Editing a nanobody against a Bro-N domain-containing protein

The target is a Bro-N domain-containing protein from Campylobacterales.

Target sequence: MEEITLFDVNAQENVFELSSYQNGSKYWLASELAKMLEYENYKTFSKNIGKAISVCASLSIDVSDHFRPLTNSSGDYKLDRFACFLIVMNSDIKKPNVAKAQVYFAALADTIAEIRAEQIERIEIRQEVSEKINSLNSVAKNHGVDNYANFSNAGYMGMYNMGLDQLKEIKGVEKKATLFDYMGKRELAANLFRLSETEANVQNNHIFGQKNLENTAKEVGRRVRNIMIENDGIKPELLARQKHIKDVKKEIKSIEKDYKKRDKISKN

Starting nanobody sequence: EVKLVESGGGLVQPGGSLRLSCAASGSISSFLIVGWYRQTPGKQRDLVADITSLGFTLYGDSVKGRFTISRDNTKNTVYLQMNSLKPEDTAVYYCYGIDFDDDDYWGQGTQVTVSS

In silico complex, binder last:
Amino acid sequence: MEEITLFDVNAQENVFELSSYQNGSKYWLASELAKMLEYENYKTFSKNIGKAISVCASLSIDVSDHFRPLTNSSGDYKLDRFACFLIVMNSDIKKPNVAKAQVYFAALADTIAEIRAEQIERIEIRQEVSEKINSLNSVAKNHGVDNYANFSNAGYMGMYNMGLDQLKEIKGVEKKATLFDYMGKRELAANLFRLSETEANVQNNHIFGQKNLENTAKEVGRRVRNIMIENDGIKPELLARQKHIKDVKKEIKSIEKDYKKRDKISKN
Amino acid sequence: EVKLVESGGGLVQPGGSLRLSCAASGSISSFLIVGWYRQTPGKQRDLVADITSLGFTLYGDSVKGRFTISRDNTKNTVYLQMNSLKPEDTAVYYCYGIDFDDDDYWGQGTQVTVSS
């Protein structure tokens, strides 16, 4: 059985590597990457570019180092290898060439990192969850919350049939740790929806007072629970904990450095 | 300095065809991207089609399937074959290039008019 290599034994034999340009630094055109990944509509593909740029922002990585827009208003970019990696990981896996590209980029990493597209999506959704928590807490303040912990816990009671402390115990997460940092993509998305619907419900139905806020959070949480169970029979409390988000971010930064090192011509 | 000169514009009936040519005074192989933009009165220039030095093409949504861009480095020329022309295709068509140093080059434009 041929193994997936983690070294560059034959860069000029694959289409991606042969389609690169060298002018000061190695780069690819986003329009050409789109064609390699079988995107017929560049506007659809450009949404993946936007997601990749957002990942850079979440990682405090300078976007201009990796995504250099052309001046011709086409929406095309000069991309380095790391930019191509982020775009591929944010692309539609149902396309066969996207799946092949994801395997290829994972094999190129000179680290022990196990990065899948799902982990990139976790970073994006985790940031949205943080923003929504801040927004919901602000709405709750204006609607008479006096115990934020009890309000938050009511949401967990609805969605998980248990409070946060017990949920952390079941998930094997330390009590002082932030549970969201250990949630997978699906669990994060469900919590984002729960928080968003709780906020909308509180505003639209003019919910005021601590007990009413708690009841609303619990009821919204229960509805989300029911949807998740109906769709595939999996209780949210049984979803497996994932690697901490900080470790995923560190692995991605290591890949960025590995790719820069790979594309440099050795110089004295 | 490289100059881009368009030809092949004119008046055509709806459903007709035209072929635009863009000749470069220097080597067209020095361009990273060459292509065509068009502009109607009161609007910004819109991408019609471009082609990279490796032969990859990009088309504007409104012309996809009807227009075909090609380049012939031996003739130093970029072609735009326009089929199934519509009145909405009426515009000034500009040849455009960007070289490997990101310098922009524009032709003077050629009028295409689609009218019965």
């Amino acid at each position: 059985m041929e193994e997936i290599t983690l070294f560059d034994v034959n860069a000029q034999e694959n289409v991606f590597e042969l389609s690169s340009y060298q002018n000061g630094s190695k780069y690819w055109l986003a329009s050409e990457l789109a064609k390699m990944l079988e995107y017929e509509n560049y506007k659809t593909f450009s949404k993946n570019i936007g997601k990749a740029i957002s990942v850079c922002a979440s990682l405090s990585i300078d976007v201009s180092d990796h995504f250099r827009p052309l001046t011709n208003s086409s929406g095309d970019y000069k991309l380095d290898r790391f930019a191509c990696f982020l775009i591929v990981m944010n692309s539609d896996i149902k396309k066969p060439n996207v799946a092949k590209a994801q395997v290829y980029f994972a094999a190129l990493a000179d680290t022990i990192a196990e990065i899948r597209a799902e982990q990139i999506e976790r970073i994006e959704i985790r940031q949205e969850v943080s923003e929504k928590i801040n927004s919901l807490n602000s709405v709750a303040k204006n609607h008479g919350v006096d115990n934020y912990a009890n309000f938050s816990n009511a949401g967990y009671m609805g969605m998980y049939n248990m409070g946060l402390d017990q949920l952390k115990e079941i998930k094997g997460v330390e009590k002082k740790a932030t549970l969201f940092d250990y949630m997978g993509k699906r669990e994060l998305a469900a919590n984002l929806f729960r928080l968003s619907e709780t906020e909308a419900n509180v505003q639209n139905n003019h919910i005021f007072g601590q007990k009413n806020l708690e009841n609303t959070a619990k009821e919204v949480g229960r509805r989300v629970r029911n949807i998740m169970i109906e769709n595939d029979g999996i209780k949210p409390e049984l979803l497996a904990r994932q690697k901490h988000i900080k470790d995923v971010k560190k692995e991605i930064k290591s890949i960025e450095k590995d790719y820069k090192k790979r594309d440099k011509i050795s110089k004295n | 300095e490289v100059k881009l000169v368009e030809s092949g514009g004119g008046l055509v009936q709806p459903g007709g065809s035209l072929r635009l040519s863009c000749a470069a005074s220097g080597s067209i192989s020095s361009f990273l991207i060459v292509g065509w933009y068009r502009q109607t009165p009161g609007k910004q220039r819109d991408l019609v089609a471009d082609i990279t030095s490796l032969g990859f093409t990009l088309y504007g949504d409104s012309v996809k399937g009807r227009f075909t861009i090609s380049r012939d480095n031996t003739k130093n020329t970029v072609y735009l074959q326009m089929n199934s022309l519509k009145p909405e295709d009426t515009a000034v068509y500009y040849c455009y290039g960007i070289d490997f140093d990101d310098d922009d080059y524009w032709g003077q434009g050629t009028q295409v008019t689609v009218s019965s």

Every structure and every binding outcome described here was computed by a structure prediction model, not measured in a laboratory.

1. The first variant carries one edit, phenylalanine 100 to methionine, in CDR3 (residues are numbered sequentially along each chain). In the template, here the starting design, the ring of Phe100 lies against the target's Tyr21, and its backbone hydrogen-bonds to the target's Asn23. Predicted affinity falls sharply. The model finds no reliable placement for Met100, so its new contacts cannot be read. A likely reason is the loss of the aromatic ring beside Tyr21, since methionine is nonpolar but flexible and not aromatic.

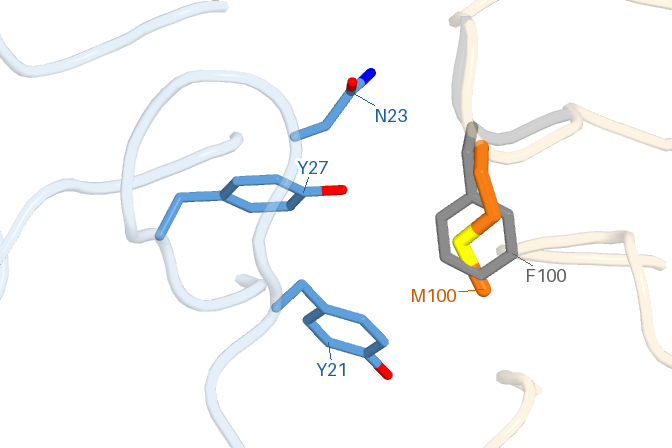
Phenylalanine 100 to methionine, with the old side chain in gray, the new one in orange, and the target's Tyr21, Asn23 and Tyr27 in blue. The close-ups each come from a single predicted structure, whose polar contacts are dashed; the text goes by what most predictions agree on, which may be fewer bonds.

2. The next edit is serine 53 to glycine, in CDR2. Ser53 sits at the margin of the interface, making only slight contact with the target's Tyr21. The variant is strongly disfavored by the calculation, and the pose of Gly53 is too uncertain to interpret. So slight a contact does not explain so large a drop. One possibility is that glycine, having no side chain, leaves this stretch of the loop too flexible.

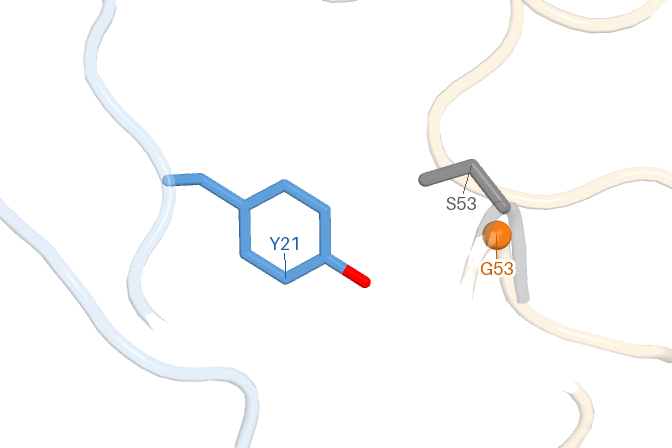
Serine 53 to glycine, shown with the target's Tyr21.

3. The same position is edited again, this time serine 53 to alanine. The template is still the starting design, so the old residue is the same Ser53 with its marginal contact to the target's Tyr21. This variant is a better predicted binder, and it becomes the template. Ala53 touches Tyr21 as lightly as serine did, while elsewhere in the binder Ile98 now rests against the target's Asn72. The contacts at position 53 do not account for the gain; perhaps a small nonpolar side chain simply suits this edge better than a hydroxyl.

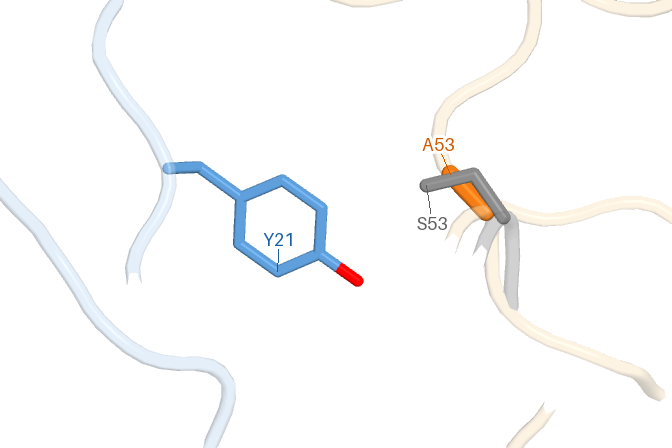
Serine 53 to alanine, shown with the target's Tyr21.

4. With Ala53 in place, the edit is phenylalanine 100 to leucine. As before, Phe100 in CDR3 contacts the target's Tyr21 through its side chain and hydrogen-bonds to Asn23 through its backbone. Computed binding goes down by a wide margin, and Leu100 has no dependable pose. Leucine, like methionine, is nonpolar but lacks a ring, so both results fit the idea that an aromatic side chain is needed beside Tyr21.

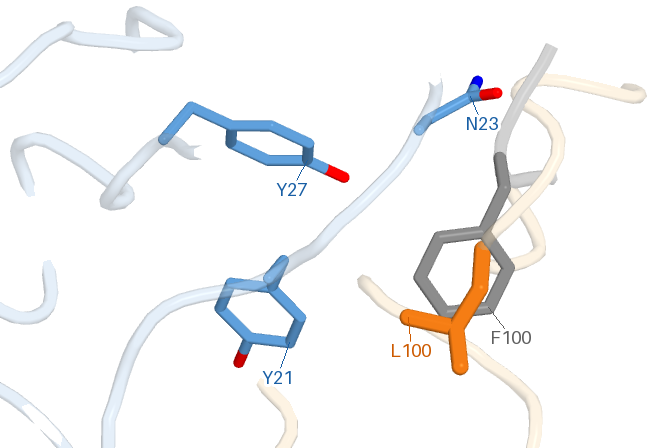
Phenylalanine 100 to leucine, shown with the target's Tyr21, Asn23 and Tyr27.

5. This edit is threonine 52 to valine, in CDR2. Thr52 touches the target's Leu29 and Glu32, and also hydrogen-bonds to Glu32. The variant is expected to be a much weaker binder, and the model offers no trustworthy contacts for Val52. Valine is close to threonine in size but has no hydroxyl, so the probable cost is the hydrogen bond to Glu32.

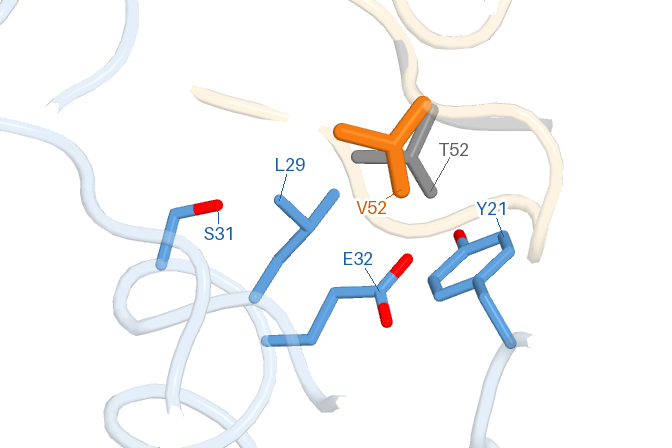
Threonine 52 to valine, with the variant laid onto the earlier design's pose, near the target's Tyr21, Leu29, Ser31 and Glu32.

6. Here the edit is phenylalanine 56 to methionine, also in CDR2. Phe56 lies against three target residues, Glu32, Lys35 and Met36. The result is a far poorer predicted binder, again without a clear placement for the new side chain. Methionine keeps the nonpolar character but not the flat, rigid ring, which may be what this helical patch of the target calls for.

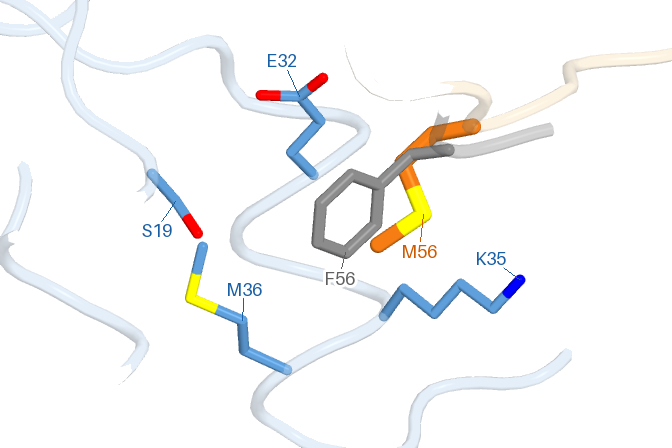
Phenylalanine 56 to methionine, shown with the target's Ser19, Glu32, Lys35 and Met36.

7. The edit moves to CDR3: isoleucine 98 to leucine. Ile98 rests against the target's Asn72, a polar residue. The variant is favored by the calculation and becomes the template, now carrying Ala53 and Leu98. Leu98 contacts the target's Leu70 instead of Asn72, and the binder's Tyr96 gains a hydrogen bond to Asn72. The gain plausibly comes from pairing one nonpolar side chain with another while leaving the polar Asn72 to tyrosine.

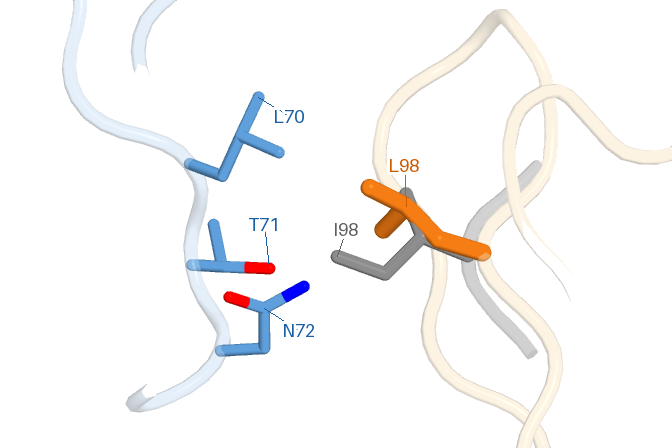
Isoleucine 98 to leucine, shown with the target's Leu70, Thr71 and Asn72.

8. Next comes aspartate 101 to proline, in CDR3. Asp101 makes only a glancing contact with the target's Asn23. Predicted affinity drops steeply. Pro101 has the same glancing contact, but nearby Asp104 loses its hydrogen bond to the target's Thr71. Proline restricts the backbone, so the harm may come from a reshaped loop rather than from any contact made by residue 101 itself.

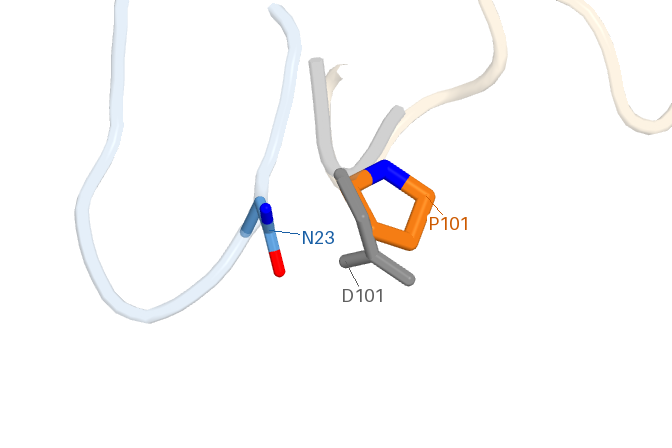
Aspartate 101 to proline, shown with the target's Asn23.

9. Three edits arrive together: serine 29 to aspartate and serine 30 to arginine in CDR1, and leucine 54 to asparagine in CDR2. Neither serine has a steady contact with the target, while Leu54 lies against the target's Ser19 and Tyr21. The variant is expected to be a stronger binder, and all three edits pass into the template. Asp29 and Arg30 still have no steady contact. Asn54 hydrogen-bonds through its side chain to the backbone of Ser19 and to Tyr21 and Glu32, and through its own backbone to Tyr21. Its polar side chain can form bonds that leucine's cannot, which makes it a plausible contributor, but no variant separates the three edits.

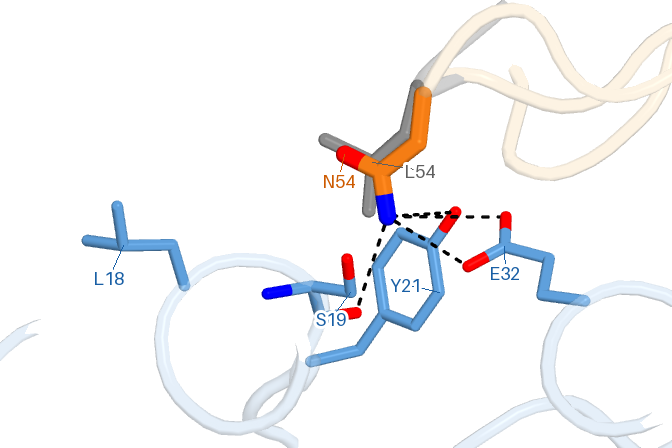
Leucine 54 to asparagine, shown with the target's Leu18, Ser19, Tyr21 and Glu32.

10. The edit is leucine 32 to glycine, in CDR1. Leu32 contacts the target's Tyr21 and Leu29. Computed binding falls heavily. Gly32 keeps only a trace of contact with Tyr21, none with Leu29, and Asn54 loses its backbone hydrogen bond to Tyr21. The simplest inference is that removing the whole side chain gives up nonpolar contact that the interface relies on.

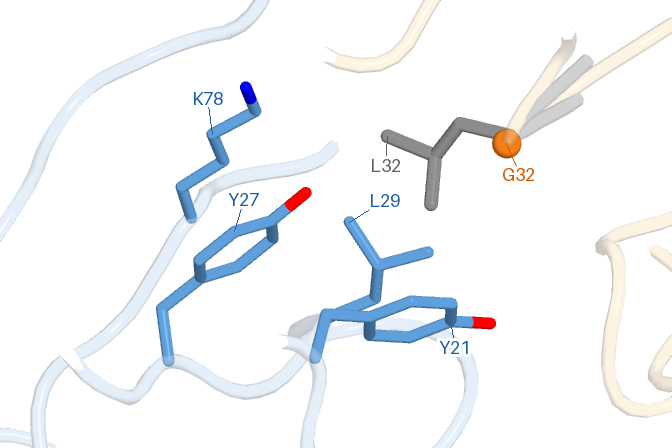
Leucine 32 to glycine, shown with the target's Tyr21, Tyr27, Leu29 and Lys78.

11. Now aspartate 102 to proline, in CDR3. Asp102 forms a salt bridge with the target's Lys78. The variant is a poorer predicted binder, a plain loss rather than a drastic one. Pro102 only grazes Lys78, and although the binder's Asp61 gains a salt bridge with the target's Lys43, that does not make up the difference. Proline has no charge to offer a lysine, which probably explains at least part of the decline.

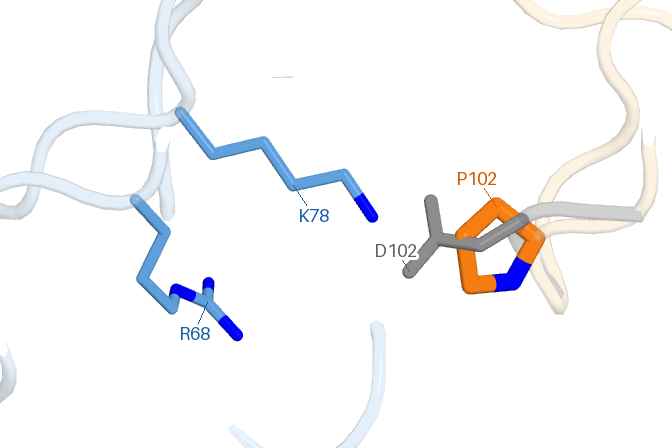
Aspartate 102 to proline, shown with the target's Arg68 and Lys78.

12. Position 52 returns, with threonine 52 to leucine. Thr52 still touches the target's Leu29 and Glu32 and hydrogen-bonds to Glu32. The calculation disfavors this variant strongly, and Leu52 cannot be placed with confidence. Leucine is larger than valine but equally unable to hydrogen-bond through its side chain, so a missing bond to Glu32 would fit both results.

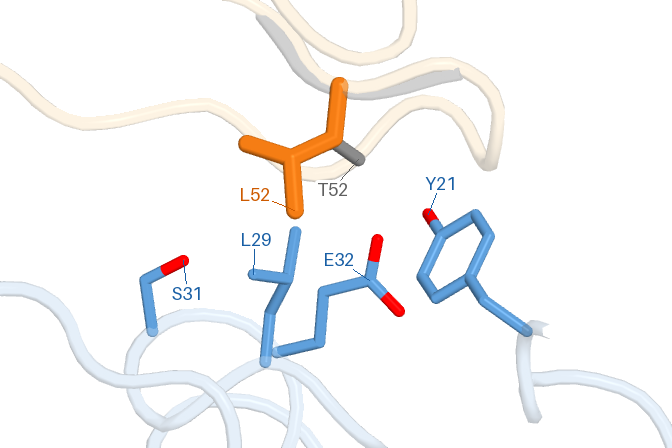
Threonine 52 to leucine, with the variant laid onto the earlier design's pose, near the target's Tyr21, Leu29, Ser31 and Glu32.

13. Three edits are again combined: isoleucine 33 to proline in CDR1, with threonine 52 to alanine and leucine 58 to isoleucine in CDR2. Ile33 contacts the target's Leu29, Thr52 has the contacts already described, and Leu58 lies against the target's Tyr42. This is a much poorer predicted binder, with no reliable pose at any of the three positions. Alanine also lacks the hydroxyl of Thr52, in keeping with the earlier results there, but the loss cannot be assigned to any single edit.

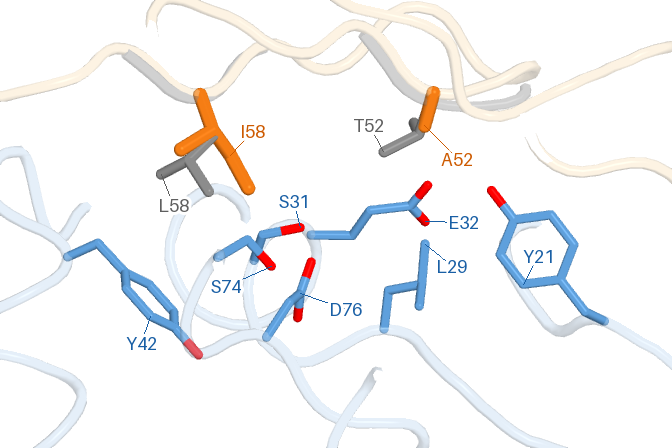
Threonine 52 to alanine and leucine 58 to isoleucine, with the variant laid onto the earlier design's pose, near the target's Tyr21, Leu29, Ser31, Glu32, Tyr42, Ser74 and Asp76.

14. The edit is leucine 58 to methionine, in CDR2. Leu58 rests against the target's Tyr42. Predicted affinity is essentially unchanged, so the template stays as it was. Met58 keeps the contact with Tyr42 and adds one with Ser31, yet the extra contact brings no visible benefit. Both side chains are nonpolar and of similar size, which may be why they are interchangeable here.

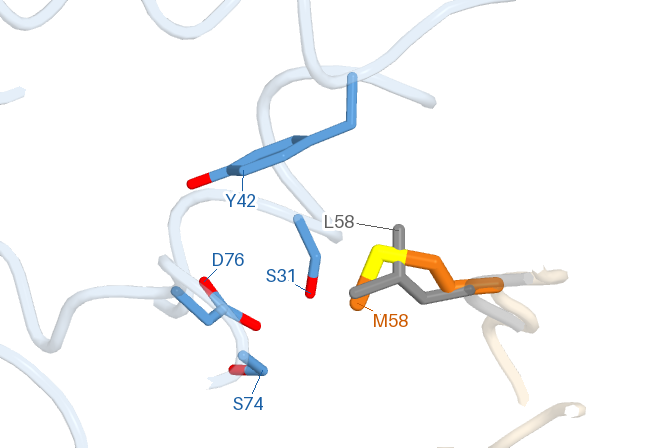
Leucine 58 to methionine, shown with the target's Ser31, Tyr42, Ser74 and Asp76.

The best design overall is therefore the template set in paragraph 9, which carries Asp29, Arg30, Ala53, Asn54 and Leu98. It is a far better predicted binder than the starting design, though the model is only moderately confident in its interface.

Final nanobody sequence: EVKLVESGGGLVQPGGSLRLSCAASGSIDRFLIVGWYRQTPGKQRDLVADITANGFTLYGDSVKGRFTISRDNTKNTVYLQMNSLKPEDTAVYYCYGLDFDDDDYWGQGTQVTVSS

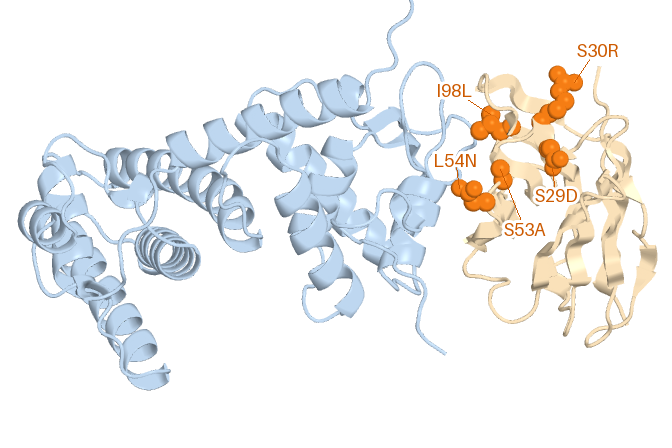
The whole final complex, with the target in pale blue, the binder in pale orange, and the side chains that differ from the start as orange spheres.

What does this target want from a binder? The predictions favor aromatic rings at two places: Phe100 beside the target's Tyr21, and Phe56 against Glu32, Lys35 and Met36. Flexible or branched nonpolar substitutes fail at position 100, as does methionine at 56. Position 52 favors threonine, whose hydrogen bond to Glu32 is missing from every replacement tried, though alanine was tested only alongside other edits.

Nonpolar side chains suit position 32, near Tyr21 and Leu29, and position 98, where leucine reaches Leu70. At position 58, leucine and methionine serve equally well against Tyr42. Position 53 favors alanine over serine, and glycine is best avoided, though the contacts do not show why. Asparagine at 54 looks promising for its hydrogen bonds to Ser19, Tyr21 and Glu32, but its share of the gain remains untested apart from Asp29 and Arg30.

In CDR3, a negative charge at position 102 suits Lys78, and proline is disfavored at both 101 and 102. Proline at 33 appeared only in a failed combination, so its own effect is unknown. Overall, the predictions favor keeping the aromatic and hydrogen-bonding anchors and making modest changes around them.